Interviewer: What is the target, and where does the binder sit?

Designer: It is protein phosphatase 1 regulatory subunit 7, a leucine-rich repeat protein. A helical, 94-residue minibinder lies across its strands and adjoining loops. All effects on binding described here, like the structures, are computed rather than measured.

Interviewer: The target sequence is: MADAQSGEGAQNNPDSDSGASDQEEQRMLPGGGAQPANTRVHSYADDAEERIRTLPADAYDVDLNHCGIEALPDVGLDRLTQVETLCLRWNSIKKIESLDQLTSLEELELYDNQIKQIENLSTLVNMRILDISFNMLRKIENLEALTKLQKLFLIQNKITQIENLGHFKSLTMLELGANRIRVIENLDGLENLEQLYLGKNKITKLQNLDKLSKLTVLSIQSNRITKLEGLTGLANLKQLYISHNGIQKLEGLENNLQLDTLDVANNSIQKIENVSHLVHLEEFWCNHNQISDWKDLEQLSGAKQLATVYLEGNPIQAKDTNYRRKVKLALPCLQQIDATLCGQ

The starting binder, our first reference, is: MSKKSLEELKEEQKEELKEEVPEEYEPLLEEIFGKYGFTIARLIRSVDEGKPKEEVLERLETLAHFILHEVDPSDIRIAKEILEEFLKEFKESQ

Backbone model:
Amino acid sequence: MADAQSGEGAQNNPDSDSGASDQEEQRMLPGGGAQPANTRVHSYADDAEERIRTLPADAYDVDLNHCGIEALPDVGLDRLTQVETLCLRWNSIKKIESLDQLTSLEELELYDNQIKQIENLSTLVNMRILDISFNMLRKIENLEALTKLQKLFLIQNKITQIENLGHFKSLTMLELGANRIRVIENLDGLENLEQLYLGKNKITKLQNLDKLSKLTVLSIQSNRITKLEGLTGLANLKQLYISHNGIQKLEGLENNLQLDTLDVANNSIQKIENVSHLVHLEEFWCNHNQISDWKDLEQLSGAKQLATVYLEGNPIQAKDTNYRRKVKLALPCLQQIDATLCGQ
Amino acid sequence: MSKKSLEELKEEQKEELKEEVPEEYEPLLEEIFGKYGFTIARLIRSVDEGKPKEEVLERLETLAHFILHEVDPSDIRIAKEILEEFLKEFKESQ
């Protein structure tokens, strides 16, 4: 009679300690990882363990999204010897562990858990894509063995320093948005990097980018940058997003001849200048600045593929009732001015 | 064959995506398409104009990452889910 008392006290409460949320289960159907958004699923490790136990012996794509997992040892992951893609998003995992035998892994998603440290990944040498976004990481570390890594996502953690990344010779995409980074540094070893995302950080200076010669996308909006500089080495740059900074002057783009998208919205720019050489420009977003001289638009006339400009929120828009007509007259090729199409 | 206007393509993509996400995400989805819908539509149409689908997918992924850094911080998680569903549907389309 003492046996019923597994220590969880489940008997006192019909929905006790199973970890079940009051709002879960609607989206636990097979493969439903595509659609479980916004459900509060608290299927405990039993549910994940049952899914693993019922998988084919050679399962290579495993989705344990929204399975209420709190600790990885509880779910029997060691049996997934052929797995190449493992989704553990939307669980309550606090520690990366018990993955060391999954050496076939090429893609791992630990998105939206409670992880505080990158660790215990060193055997996963075939990994190409790693996503640990929406966790509680403070340091980039313990990734040295992942030499085949191509894409790394670390959105919305608590990372304060770019570090320990220089060995990634295959990395083409690095996402560090919404962290606490203040300095661009330690990127020189990323010889094949094509896309760098640093938005919503605390960066004050564009620097240390010159070795990223294959970079085609730089996104660094919502930082604290006041000067366009440090872009000389980015000869292949096609897209620059640097809105919501404190930039006062368009400059420093002399070598970025491939730019097709330039977003400098929500800065303090007073003139459109030094961009007449950007003849491949298709998108120019300069809304909410201090542009006051209509002659400035001549700087854009050489961009024969220019389809969109944003110039609202500047003196030229606020002080002129003919704003849209004058922009279209100056730049007849435009298809869109601000969020409104030109006449079709 | 006649091409849909950019307005028609934007609205079609928005409405299709509404069917795939929770209803509570719809205000943010409307905001995203209100600001970036024509950029999205031009990229999608460029496949019909001969651009390789993989190249367009990469551009849409870049735009998605940009959008994540434009939305209010409290919305980043929801925005990421909306945009991932959009990218999934684009990848799976013909």
């Amino acid at each position: 009679m003492a046996d019923a008392q597994s220590g969880e006290g489940a008997q006192n409460n019909p929905d006790s300690d199973s970890g079940a949320s009051d709002q879960e289960e609607q989206r636990m159907l097979p493969g439903g990882g595509a659609q479980p958004a916004n459900t509060r699923v608290h299927s405990y490790a039993d549910d994940a363990e049952e899914r693993i136990r019922t998988l084919p012996a050679d399962a290579y794509d495993v989705d344990l999204n929204h399975c209420g997992i709190e600790a990885l040892p509880d779910v029997g992951l060691d049996r997934l010897t052929q797995v190449e893609t493992l989704c553990l998003r939307w669980n309550s995992i606090k520690k990366i562990e018990s993955l060391d035998q999954l050496t076939s892994l090429e893609e791992l998603e630990l998105y939206d858990n409670q992880i505080k440290q990158i660790e215990n990944l060193s055997t996963l040498v075939n990994m190409r894509i790693l996503d640990i976004s929406f966790n509680m990481l403070r340091k980039i570390e313990n990734l040295e063995a992942l030499t085949k890594l191509q894409k790394l996502f670390l959105i919305q953690n608590k990372i304060t320093q770019i570090e320990n990344l220089g060995h990634f010779k295959s990395l083409t995409m690095l996402e560090l948005g919404a962290n606490r980074i203040r300095v661009i540094e330690n990127l020189d070893g990323l010889e094949n990097l094509e896309q760098l995302y640093l938005g919503k950080n605390k960066i004050t200076k564009l620097q240390n980018l010159d070795k990223l010669s294959k970079l085609t996308v730089l996104s660094i909006q919502s930082n604290r940058i006041t000067k366009l500089e440090g872009l000389t080495g980015l000869a292949n740059l096609k897209q620059l997003y640097i809105s919501h900074n404190g930039i006062q002057k368009l400059e420093g783009l002399e070598n970025n001849l491939q730019l097709d998208t330039l977003d400098v919205a929500n800065n303090s720019i007073q003139k459109i200048e030094n961009v007449s050489h950007l003849v491949h420009l298709e998108e120019f977003w300069c809304n909410h600045n201090q542009i006051s001289d209509w002659k400035d638009l001549e700087q854009l006339s050489g961009a024969k593929q220019l389809a969109t400009v944003y110039l609202e929120g500047n003196p030229i828009q606020a002080k002129d009732t003919n704003y849209r007509r004058k922009v279209k007259l100056a730049l007849p090729c435009l298809q869109q001015i601000d969020a409104t199409l030109c006449g079709q | 064959m006649s091409k849909k206007s950019l307005e028609e393509l934007k609205e079609e993509q928005k409405e299709e995506l509404k069917e795939e996400v929770p209803e509570e995400y719809e205000p943010l989805l409307e905001e995203i398409f209100g600001k970036y819908g024509f950029t999205i539509a031009r990229l999608i149409r460029s496949v019909d104009e001969g651009k390789p689908k993989e190249e367009v997918l990469e551009r849409l992924e870049t735009l998605a990452h940009f959008i994540l850094h434009e939305v209010d911080p409290s919305d980043i998680r929801i925005a990421k889910e909306i945009l991932e569903e959009f990218l999934k549907e684009f990848k799976e389309s013909q």

The first mutant carries Y25F, H65Y, R77N and E84D. Binder Tyr25 has no steady partner, His65 hydrogen-bonds to target Glu175, and Arg77 and Glu84 form salt bridges with target Asp112 and Arg89. Does this make a better binder?

Designer: No, a far worse one is predicted. The pose shifts, and although binder Lys80 gains a bridge to target Asp131, all three of those polar links disappear, which probably explains the loss.

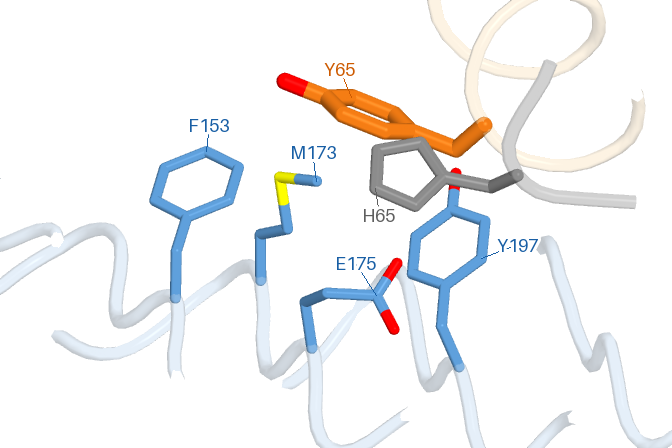
H65Y, with the old side chain gray, the new one orange, and target Phe153, Met173, Glu175 and Tyr197 blue. Here and below, any dashes link polar atoms that lie close in one sampled model; the discussion ignores those that don't recur across predictions.

Interviewer: Take Y25E, F38V, T62F and I76W. Binder Phe38 rests against target Gln336 and Leu341, Thr62 against target Val217, and Ile76 against target Phe134 and Lys200. Describe how this mutant binds.

Designer: Far more weakly than the reference, in the prediction, with no reliable placement. Resizing three packing residues may spoil the fit.

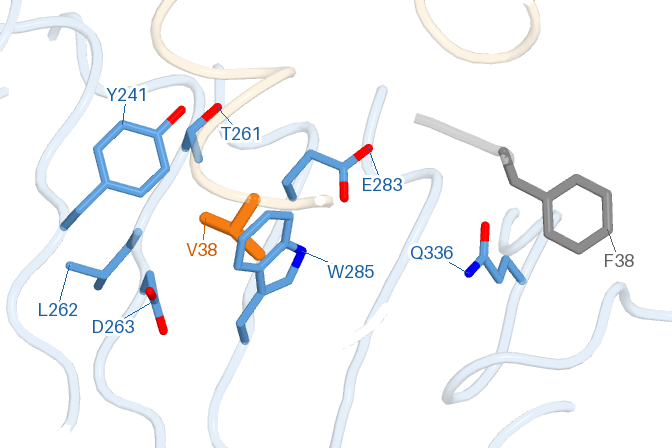
F38V overlaid on the reference pose, with target Trp285 and Gln336.

Interviewer: In S5L, E24N, H65Y and E70Q, the first two positions lack steady contacts. Binder His65 lies against target Phe153, Met173 and Tyr197, and Glu70 hydrogen-bonds to target Ser243. Would binding be better or worse?

Designer: Far worse, by prediction, and the pose is uncertain. I suspect the two interface edits, but cannot separate them.

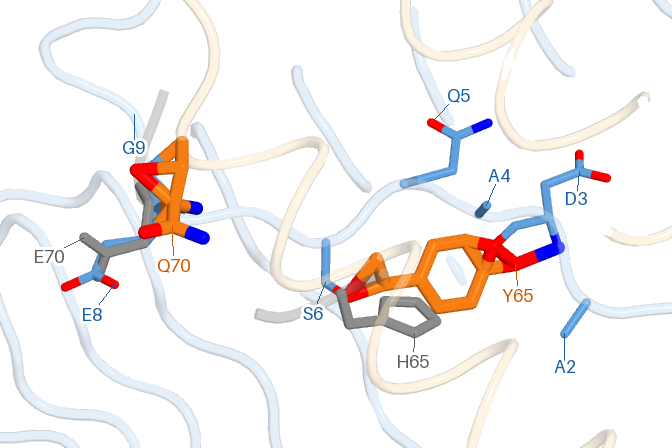
H65Y and E70Q, with target Asp3, Gln5 and Glu8.

Interviewer: Consider E20S, R42K, R59H and E85T. Only Arg42 and Arg59 engage, bridging to target Glu283 and Asp260 respectively. Do these edits improve the binder?

Designer: No, it is modelled as worse. Lys42 keeps the arginine's links, but His59 only grazes target Gln239. Shorter and mostly neutral, it loses the Asp260 bridge, a plausible cause.

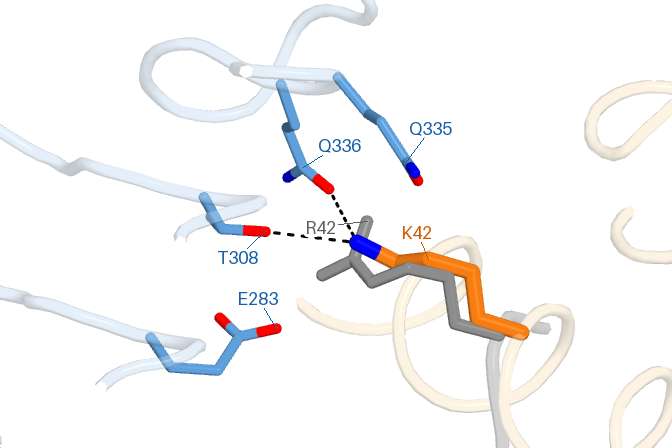
R42K, with target Glu283, Thr308 and Gln336.

Interviewer: Next come R42Y, H69D, E70T and E84T. Binder His69 hydrogen-bonds to target Glu175, while the others hold target Glu283, Ser243 and Arg89. How does this compare with the reference?

Designer: Predicted binding is far weaker, without a dependable pose. Removing a positive charge and adding aspartate probably suits this acidic surface poorly.

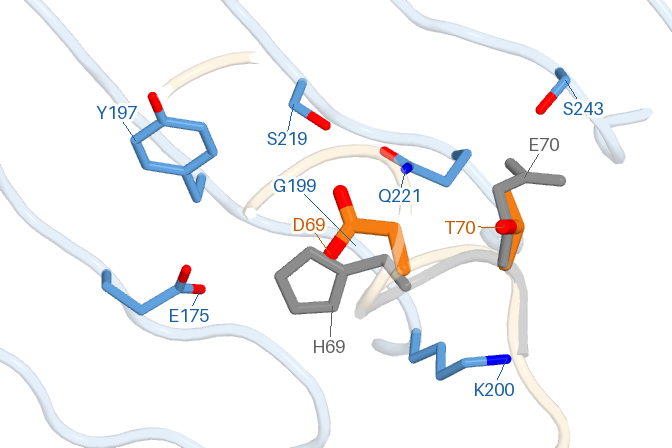
H69D and E70T overlaid on the reference pose, with target Glu175, Lys200 and Ser243.

Interviewer: Y25Q, R42H, H65D and H69N replace the noncontacting tyrosine, the arginine at target Glu283, and both histidines at target Glu175. Better or worse?

Designer: Much worse is the expectation, with no trustworthy placement. Asp65 might repel Glu175, and His42 may fall short of Glu283.

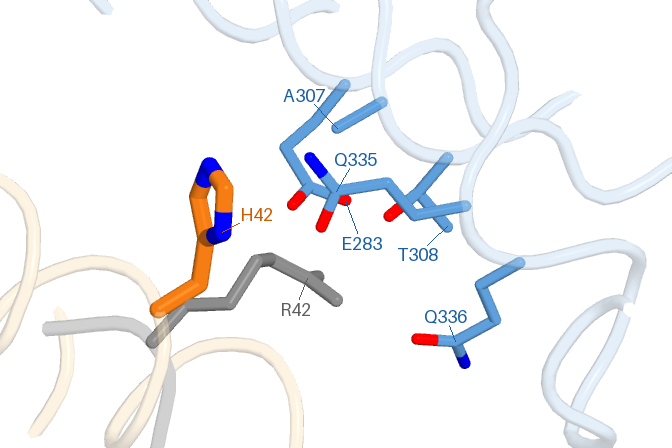
R42H overlaid on the reference pose, with target Glu283, Thr308 and Gln336.

Interviewer: Among E24Y, E58L, R77Y and K88F, only Arg77 starts with steady partners, target Asp112 and Phe134. Is this a better binder?

Designer: No, it is predicted to be worse. Tyr77 hydrogen-bonds to target Trp90 and packs among nearby aromatic rings, but that may not repay the lost salt bridge.

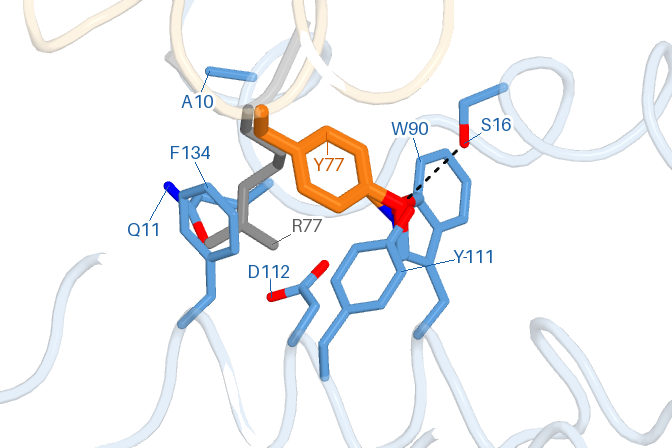
R77Y, with target Trp90, Tyr111, Asp112 and Phe134.

Interviewer: Now K35N, F38E, R42H and H69N. Binder Lys35 has a backbone hydrogen bond with target Tyr310, and the others meet target Leu341, Glu283 and Glu175. Describe the binding.

Designer: It is computed to be far weaker than the reference, with the pose unresolved. A charge in place of phenylalanine's ring could compound the loss of polar links.

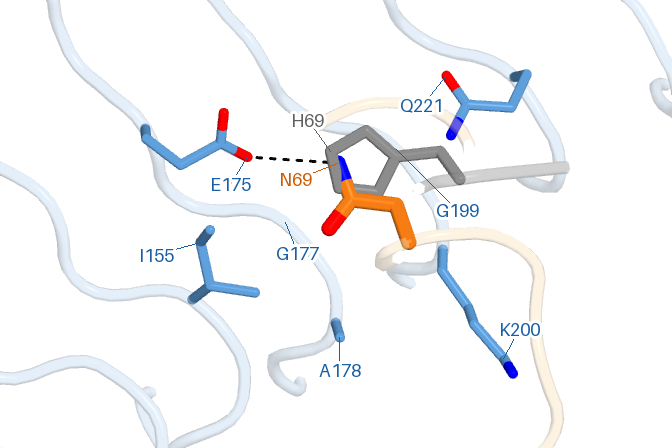
H69N, with target Glu175, Lys200 and Gln221.

Interviewer: T62P and H65Q alter the residues against target Val217 and Glu175. Would the binder do better or worse?

Designer: Far better, the prediction says, so this becomes the reference. Pro62 contacts target Val217 and Gln239, while Gln65 leaves target Phe153 but keeps the Glu175 hydrogen bond. The pose shifts, and binder Glu58 gains a backbone hydrogen bond with Gln239. The third helix may seat more snugly, though neither edit can be credited alone.

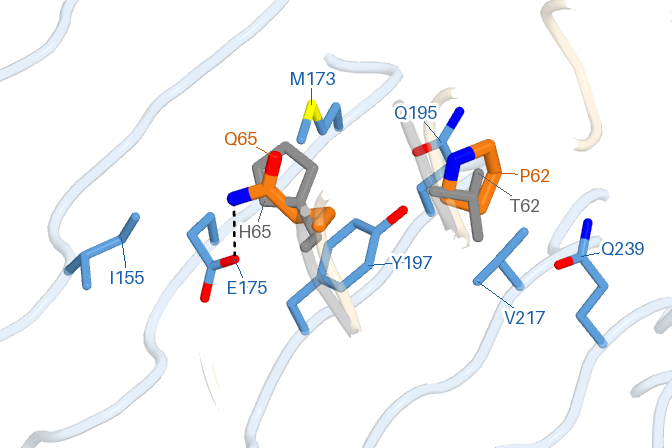
T62P and H65Q, with target Glu175, Val217 and Gln239.

Interviewer: From there, take E7A, F66L, I76V and R77K. Binder Glu7 brushes target Leu341, Phe66 meets target Gln221, Tyr241 and Trp285, and Ile76 and Arg77 share target Phe134. Does binding improve?

Designer: No, predicted binding falls sharply. Lys77 retains the bridge to target Asp112, but Leu66 loses Gln221, and binder Val71 loses its backbone bond with target Lys200. Smaller hydrophobic side chains may let the binder slip.

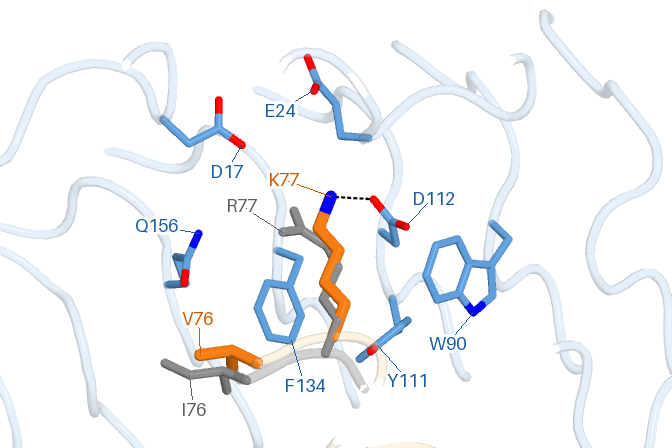
R77K and I76V, with target Trp90, Asp112 and Phe134.

Interviewer: Consider Y36W, T39I, L68I and P73D. Binder Tyr36 touches target Trp285, and Thr39 hydrogen-bonds to target Glu283. Leu68 grazes target Ile155, and Pro73 target Gln156 and Lys200. How does this mutant bind?

Designer: More tightly, as modelled, and it becomes the reference. Trp36 and Ile39 both lean on Trp285, Ile68 has no steady partner, and Asp73 bridges to Lys200. Nonpolar packing and the new charge pair may both contribute.

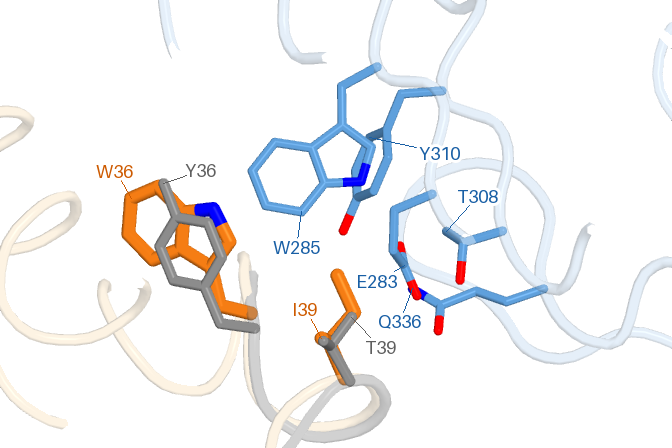
T39I and Y36W, with target Glu283, Trp285 and Tyr310.

Interviewer: R42H and H69S change the arginine holding target Glu283, Thr308 and Gln336, and the histidine bonded to target Glu175. Better or worse?

Designer: Far worse in the prediction, with no convincing pose. Losing arginine's reach and charge is a likely cause, though serine may share the blame.

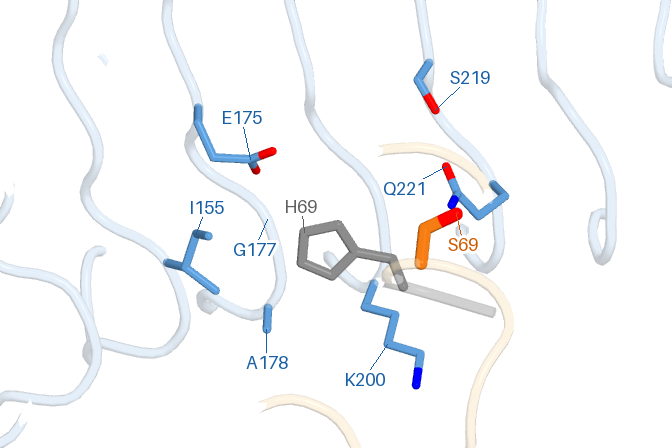
H69S overlaid on the reference pose, with target Glu175, Lys200 and Gln221.

Interviewer: Take K35F, L63V, E70Y and D72E. Binder Lys35 bonds with target Tyr310, and Glu70 with target Ser243 and His244. Leu63 skims target Tyr241 and Trp285, and Asp72 target Lys200. Do these make a better binder?

Designer: No, a much worse one is expected. Tyrosine might crowd Glu70's polar site, but the placement is too uncertain for contacts to explain the result.

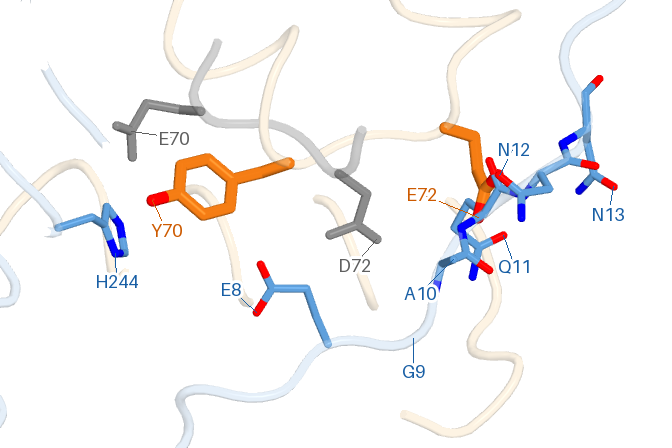
E70Y and D72E, with target Gln11, Asn12 and His244.

Interviewer: In H69T, I78A, K80Y and E85T, binder Ile78 and Glu85 lack steady contacts. His69 bonds to target Glu175, while Lys80 bridges to target Asp131 but sits near target Arg89. Describe this mutant's binding.

Designer: It is predicted to bind more tightly than the reference, so the edits stay. Thr69 hydrogen-bonds to target Gln221. Tyr80 hydrogen-bonds to Asp131 and lies against target Tyr111, Phe134 and Ile155. A neutral ring plausibly suits that patch and relieves repulsion from Arg89, perhaps outweighing the Glu175 bonds lost at binder positions 65 and 69.

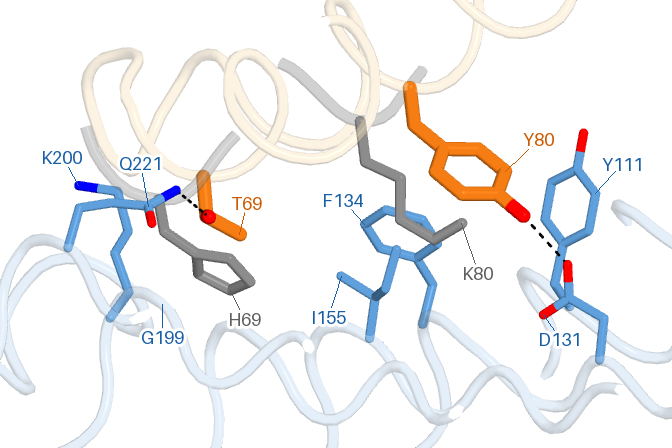
H69T and K80Y, with target Tyr111, Asp131, Phe134 and Gln221.

Interviewer: Which design is best overall?

Designer: That one, with predicted binding far better than the start. It carries Y36W, T39I, T62P, H65Q, L68I, H69T, P73D, I78A, K80Y and E85T: MSKKSLEELKEEQKEELKEEVPEEYEPLLEEIFGKWGFIIARLIRSVDEGKPKEEVLERLEPLAQFIITEVDDSDIRAAYEILETFLKEFKESQ

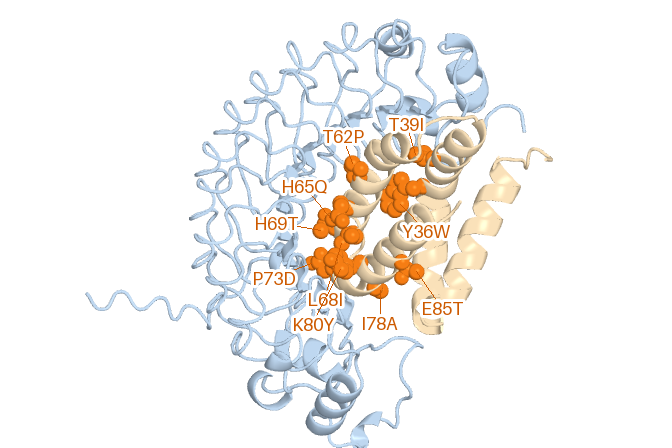
The final complex, with the target pale blue, the binder pale orange and changed side chains as orange spheres.

Interviewer: So what does this target want?

Designer: The predictions favor nonpolar packing framed by complementary charges. Binder Trp36, Ile39 and Phe66 cover target Trp285, compact Pro62 meets target Val217, and Ile76 and Tyr80 cover target Phe134. Positive side chains at binder positions 42, 59 and 77 pair with target acids, while acids at 73 and 84 pair with target Lys200 and Arg89. Neutral polar residues fit binder positions 65 and 69, with glutamate supplying hydrogen bonds at 70.

They disfavor mutants that remove those positive charges, shrink binder Phe38 or Phe66, put tyrosine or aspartate at 65, or replace Glu70. Because the edits come in groups, each single-position preference remains an inference.